# Mutating a minibinder against peptidyl-prolyl cis-trans isomerase H

Target, peptidyl-prolyl cis-trans isomerase H from Neurospora crassa: MAPTVLPASGNPLVFFDITLGGEPLGRITFELFKDVVPRTAENFRQFCTGESKNNLGRPQGYKGSKFHRIIPNFMCQGGDFLNGDGTGSTCIYGTKSFADENFLLKHDTPGLLSMANAGPNTNGSQFFITTVPTPFLDGKHVVFGKVVDGMDVVKKMENTKTGYRGKDVPNLDVVIAQCGEM

Starting binder: DDDEDDLEEFFADYSTEELREAVKRAMAAMRAIEKRGVNSKERRDLYRLLEKILRAALRLLRRRQ

The predicted pose of the binder on its target:
Amino acid sequence: MAPTVLPASGNPLVFFDITLGGEPLGRITFELFKDVVPRTAENFRQFCTGESKNNLGRPQGYKGSKFHRIIPNFMCQGGDFLNGDGTGSTCIYGTKSFADENFLLKHDTPGLLSMANAGPNTNGSQFFITTVPTPFLDGKHVVFGKVVDGMDVVKKMENTKTGYRGKDVPNLDVVIAQCGEM
Amino acid sequence: DDDEDDLEEFFADYSTEELREAVKRAMAAMRAIEKRGVNSKERRDLYRLLEKILRAALRLLRRRQ
């Protein structure tokens, strides 16, 4: 196994270990663009590590949560560890949501991390991983990271069957079984 | 088709102004691909996605009048 090293920028590396229907698919490793969007990157990083605490003082974050919406040839969406269906969101900053930090990075390649939202300045915990360039999202969704290893795992997730449990909902759960910082 | 309905749901929370901007950006991307040529599978697939995005966004805009 090749060693993982920090990017020259010093940006954090985080990972997801993914299961499909309980079976391991592999690890996705992301670089978070702390150098461009430090608040957005830190929010995601803490949900990967479990450093964030909920109202009961307990760790909260992406571990055990699922990708609740997958649209082939577009993106895979997750991060609702509260409700698991796209209706729940939170952030680390003690508010319901946080501001769009900037739109300096564009959706110009596959394999980008970008924030899901419900309008301007409604960033929380939900995110998506792009599987194609998505320039029509520029100026609306904050890009904050990229896949640096495990794009094959993302493609396996993208190709999972959907529809039995609802539109765009995976038939077998796609779960972040483990996550953390490298 | 099902792909366009999926895209409509994704864009359902966009304002009218945001939908118009998404259409503008999709059209610009399609024009850029047309100028460079649709001579790879990746560019053809992206072009087809962009067409679906346009149709979905325009359907939402028409419903809002």

All structures and binding effects here are computational predictions, not experimental measurements.

## Arginine 25 to lysine

With arginine 25 to lysine, the binder is predicted to grip the target about as well as before. In binder helix 2, either side chain lies against the target's Pro135, Phe136 and Asp138 and hydrogen-bonds to the Asp138 backbone, which may explain the tie. The starting sequence remains the working design.

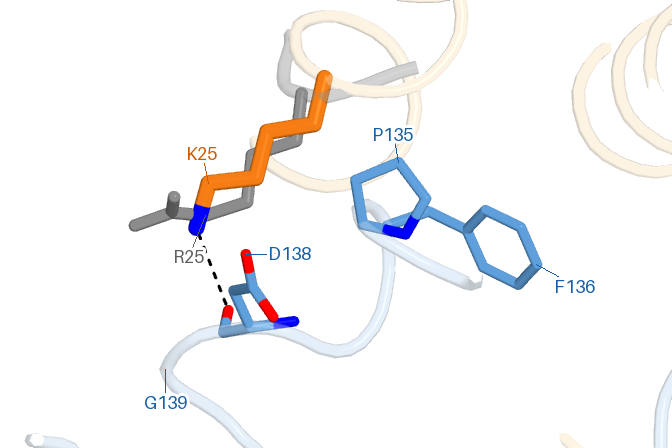
Arginine 25 to lysine near target Pro135, Phe136 and Asp138, with the old side chain gray, the new one orange and target residues blue. These views use one predicted model apiece and draw its polar contacts as dashes; the discussion ignores those that don't recur across predictions.

## Leucine 50 to lysine

Leucine 50 to lysine renders the binder far less potent in predicted binding. Leu50, in binder helix 3, rests on the target's Phe136, whereas the lysine candidate cannot be placed reliably on the target. A charge probably suits this aromatic surface poorly, and leucine stays.

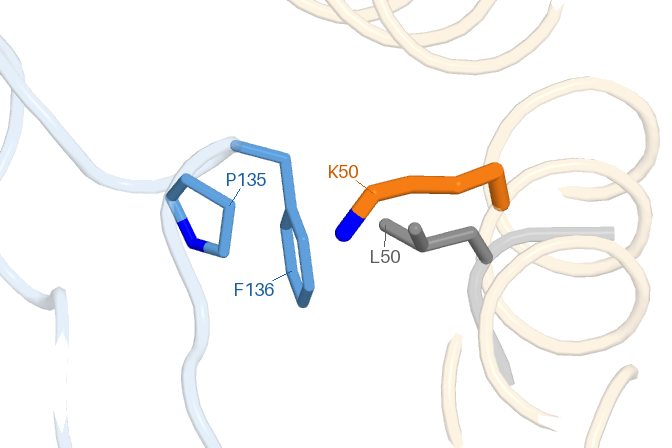
Leucine 50 to lysine beside target Pro135 and Phe136.

## Glutamate 9 to proline

Glutamate 9 to proline leaves the modelled hold much looser than the working design's. Binder Glu9 sits near the like-charged target Asp168, but removing that repulsion yields no dependable binding arrangement. Proline lacks a backbone amide hydrogen and likely disrupts helix 1, so the mutation is dropped.

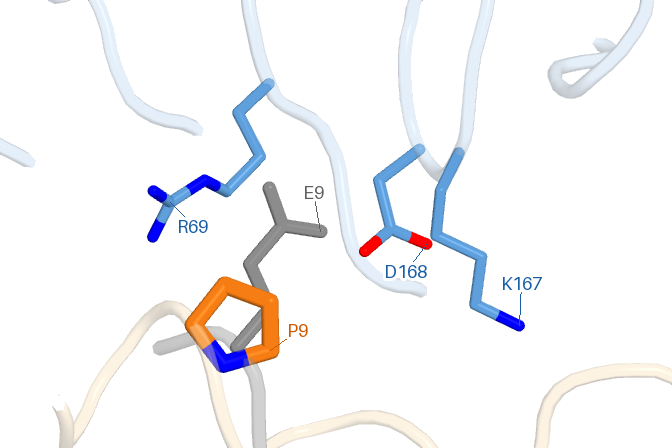
Glutamate 9 to proline near target Arg69, Lys167 and Asp168.

## Phenylalanine 10 to valine and leucine 49 to lysine

For the candidate combining phenylalanine 10 to valine with leucine 49 to lysine, predicted affinity falls steeply. Binder Phe10, in helix 1, touches target Phe74, Met75 and Leu137, while Leu49, in helix 3, meets target Val132 and Phe136. The mutant's position on the target is uncertain. Shrinking one hydrophobic side chain or charging the other could be responsible, and neither change is kept.

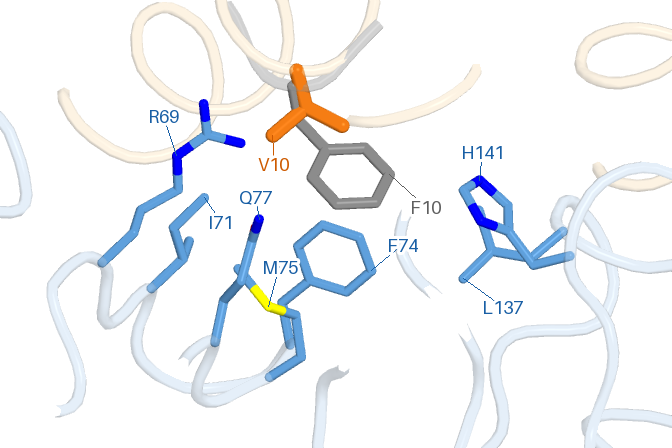
Phenylalanine 10 to valine, laid onto the earlier design's pose, near target Phe74, Met75 and Leu137.

## Alanine 29 to glutamine

With alanine 29 to glutamine, the binder is expected to grip the target better. Ala29, in helix 2, only grazes target Pro135, and the longer glutamine settles against its ring. Binder Phe10 and Tyr14 also gain packing with target His141, and binder Asp13 reaches target Ala118, although Arg25 loses some contact. The gain may reflect both the added reach and a wider adjustment in fit. This becomes the working design.

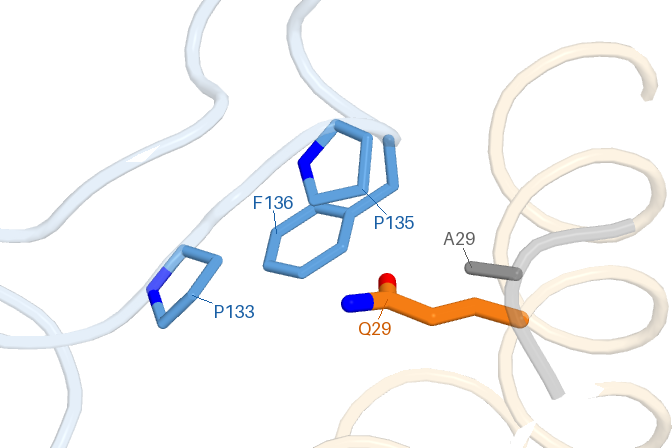
Alanine 29 to glutamine beside target Pro133, Pro135 and Phe136.

## Aspartate 6 to serine and alanine 22 to serine

Together, aspartate 6 to serine and alanine 22 to serine make the binder more potent in predicted binding. In helix 1, Ser6 keeps contact with target Ile71 and replaces a like-charge approach to target Asp168 with a hydrogen bond. In helix 2, Ala22 hardly reaches target Phe136, but Ser22 nestles against it and hydrogen-bonds to its backbone. Either small hydroxyl could account for the gain, and both are carried forward.

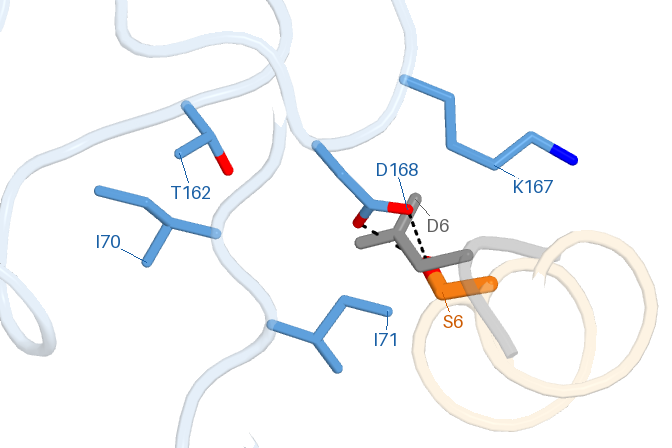
Aspartate 6 to serine near target Ile71, Lys167 and Asp168.

## Phenylalanine 10 to tyrosine and tyrosine 14 to tryptophan

Phenylalanine 10 to tyrosine plus tyrosine 14 to tryptophan greatly loosens the computed hold, and no trustworthy complex emerges. Binder Phe10 occupies the hydrophobic patch at target Phe74, Met75 and Leu137. Tyr14, in the following loop, lies along target Lys140 and His141 and hydrogen-bonds to the histidine. A buried hydroxyl at 10 or a bulkier ring at 14 might spoil the fit. Both are discarded.

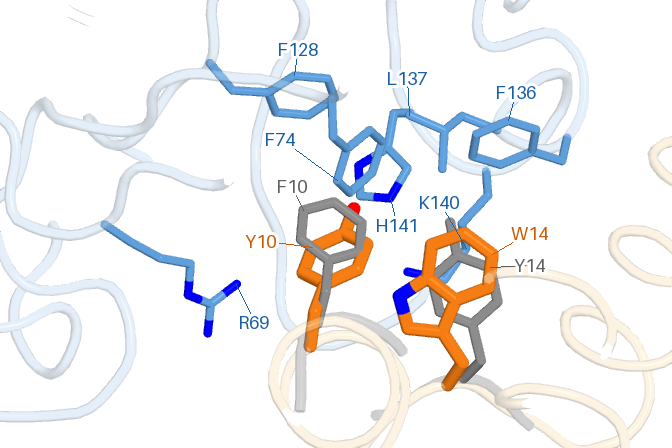
Phenylalanine 10 to tyrosine and tyrosine 14 to tryptophan, laid onto the earlier design's pose, near target Phe74, Leu137, Lys140 and His141.

## Arginine 25 to lysine, alongside Ser6, Ser22 and Gln29

For arginine 25 to lysine in this background, predicted affinity rises. Lysine keeps the contacts with target Pro135 and Phe136 but gives up arginine's salt bridge to target Asp138, so the contacts do not explain the gain. Since the same mutation is neutral in the starting binder, its value seems to depend on the intervening changes. Lys25 joins the working design.

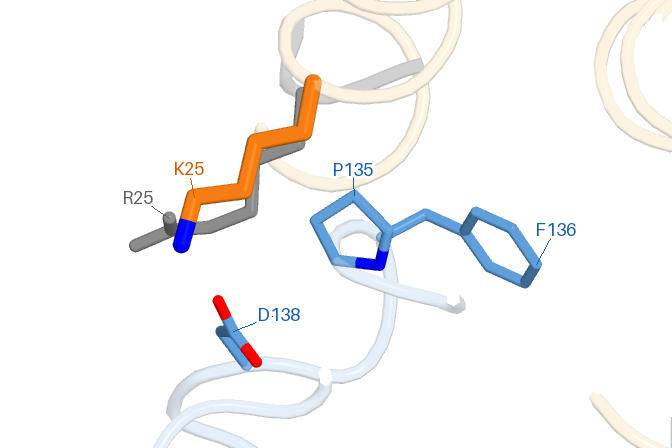
Arginine 25 to lysine beside target Pro135, Phe136 and Asp138.

## Tyrosine 14 to glycine

With tyrosine 14 to glycine, the modelled grip is far worse. Glycine retains none of the tyrosine's contact with target Lys140 and His141, and binder Ser22 also loses its hold on target Phe136. Despite new contacts elsewhere, the ring and its hydrogen bond appear hard to replace, and glycine may also make the loop too flexible. Tyr14 stays.

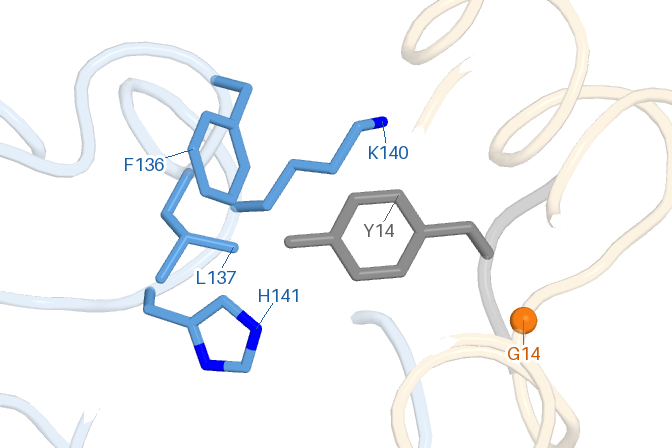
Tyrosine 14 to glycine near target Leu137, Lys140 and His141.

## Phenylalanine 11 to leucine and lysine 25 to arginine

Phenylalanine 11 to leucine with lysine 25 to arginine renders the binder much less potent in the predictions. Phe11, in helix 1, leans on target Phe136 and Leu137, while leucine makes no lasting contact. Arg25 trades target Pro135 for Asp138. Losing the aromatic ring plausibly matters, but the arginine reverses a favorable mutation and may share the cost. The pair is dropped.

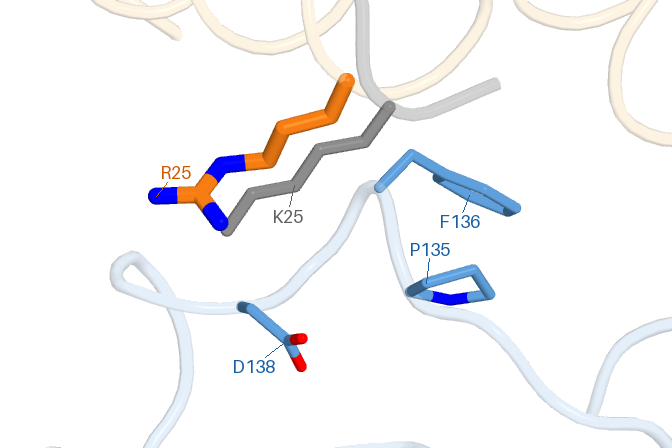
Lysine 25 to arginine beside target Pro135, Phe136 and Asp138.

## Aspartate 13 to threonine and aspartate 45 to phenylalanine

Aspartate 13 to threonine and aspartate 45 to phenylalanine leave the expected hold far looser. Binder loop position 13 still touches target Ala118, and position 45, in helix 3, still touches target Asn73. Nearby, binder Leu49 shifts from target Phe74 to Val132, which Leu46 loses. These modest changes do not explain so large a drop, and both aspartates remain.

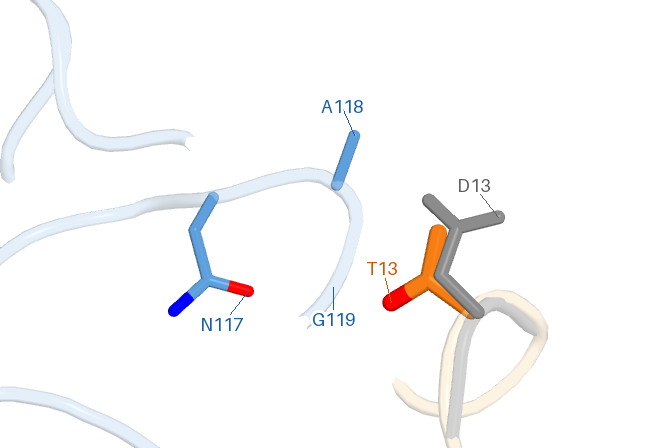
Aspartate 13 to threonine beside target Asn117, Ala118 and Gly119.

## Serine 6 to glutamate

For the serine 6 to glutamate candidate, computed affinity stays about level. Glutamate reaches target Lys167 and forms a salt bridge with target Arg69, but gives up the Ile71 contact and Asp168 hydrogen bond and brings a like charge near Asp168. Gains and losses seem to cancel on this patch of mixed charge. Ser6 is retained.

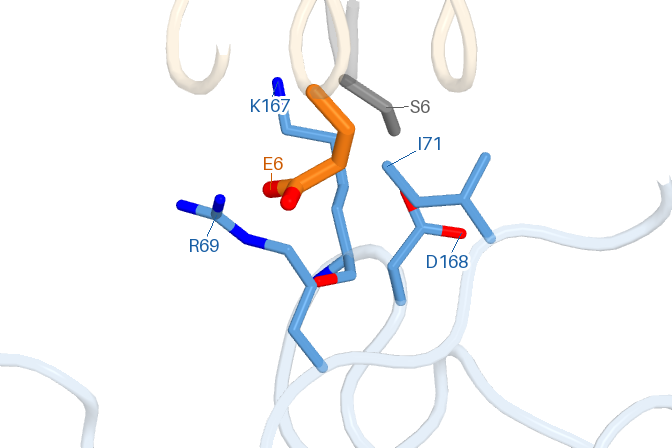
Serine 6 to glutamate among target Arg69, Ile71, Lys167 and Asp168.

## Serine 22 to tyrosine

With serine 22 to tyrosine, the predicted grip is much worse. Binder Ser22 sits close enough to hydrogen-bond to the target's Phe136 backbone, whereas the tyrosine candidate has no reliable placement. A space that accepts alanine and serine is probably too tight for a ring, so serine stays.

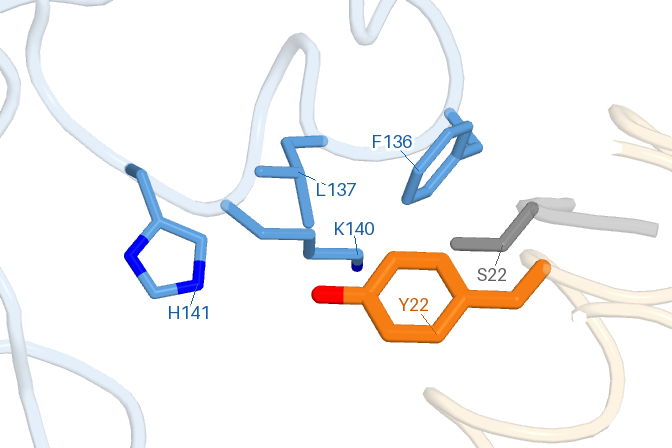
Serine 22 to tyrosine near target Phe136, Leu137 and Lys140.

## Glutamate 21 to aspartate

Glutamate 21 to aspartate makes the binder more potent in modelled binding. Glu21, in helix 2, has no consistent target partner, while Asp21 forms a salt bridge with target Lys140. Binder Ser22 gains a hydrogen bond to the same lysine. The shorter acid apparently positions its charge better, enough to outweigh a new like-charge approach from binder Lys25. Asp21 enters the working design.

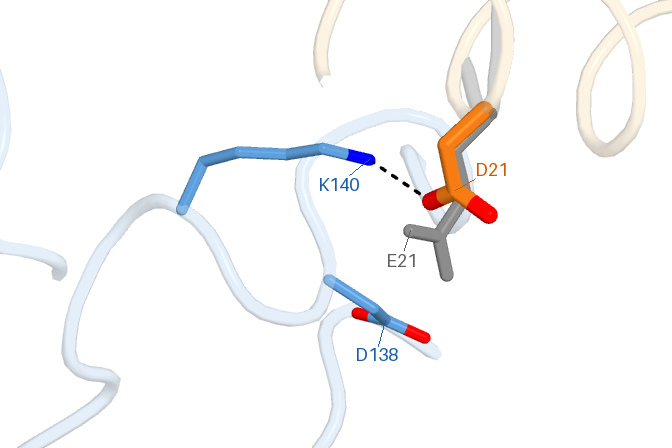
Glutamate 21 to aspartate near target Asp138 and Lys140.

## Aspartate 3 to leucine

Aspartate 3 to leucine leaves the predicted hold essentially as it was. Near the start of helix 1, aspartate only brushes target Lys167, and leucine only brushes target Ile71. The position is likely too peripheral for this swap to matter, and Asp3 stays.

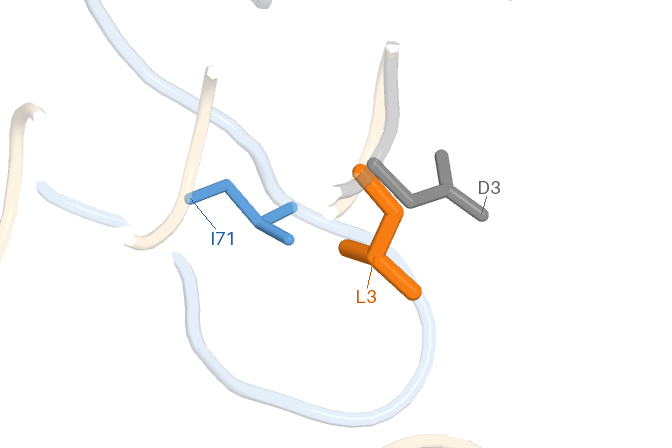
Aspartate 3 to leucine near target Ile71.

## The final design

The best design carries Ser6, Asp21, Ser22, Lys25 and Gln29. It is predicted to bind far better than the starting binder, and its interface is modelled with confidence.

Final binder: DDDEDSLEEFFADYSTEELRDSVKKAMAQMRAIEKRGVNSKERRDLYRLLEKILRAALRLLRRRQ

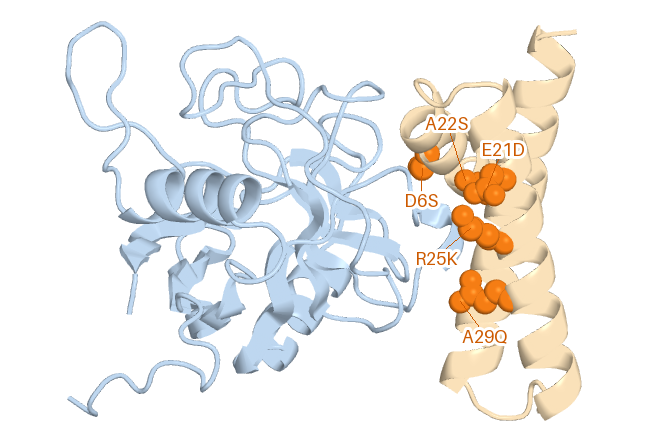
The final complex, with the target pale blue, the binder pale orange and side chains that differ from the start as orange spheres.

## What this target wants

The predictions favor a hydrophobic center. Binder Phe10 sits among target Phe74, Met75, Phe128, Leu137 and His141, while binder Phe11, Leu50 and Ile53 gather around target Phe136. Binder Leu7 and Leu49 cover target Phe74, and Leu46 meets target Val132. Binder Tyr14 supplies a ring and a hydrogen bond at target His141. The evidence is most direct for Tyr14 and Leu50, since Phe10, Phe11 and Leu49 change only in paired mutations.

Around that center, the predictions favor polar side chains of suitable length: aspartate at 21 for target Lys140, a small residue such as serine at 22 against target Phe136, lysine at 25 in the final background, and glutamine at 29 to reach target Pro135 and the Pro133 backbone. Position 6 accepts serine or glutamate, and position 3 aspartate or leucine.

They disfavor lysine at 50, proline at 9, glycine at 14, a bulky ring at 22, and the combination of Thr13 and Phe45. A new salt bridge alone does not guarantee better predicted binding.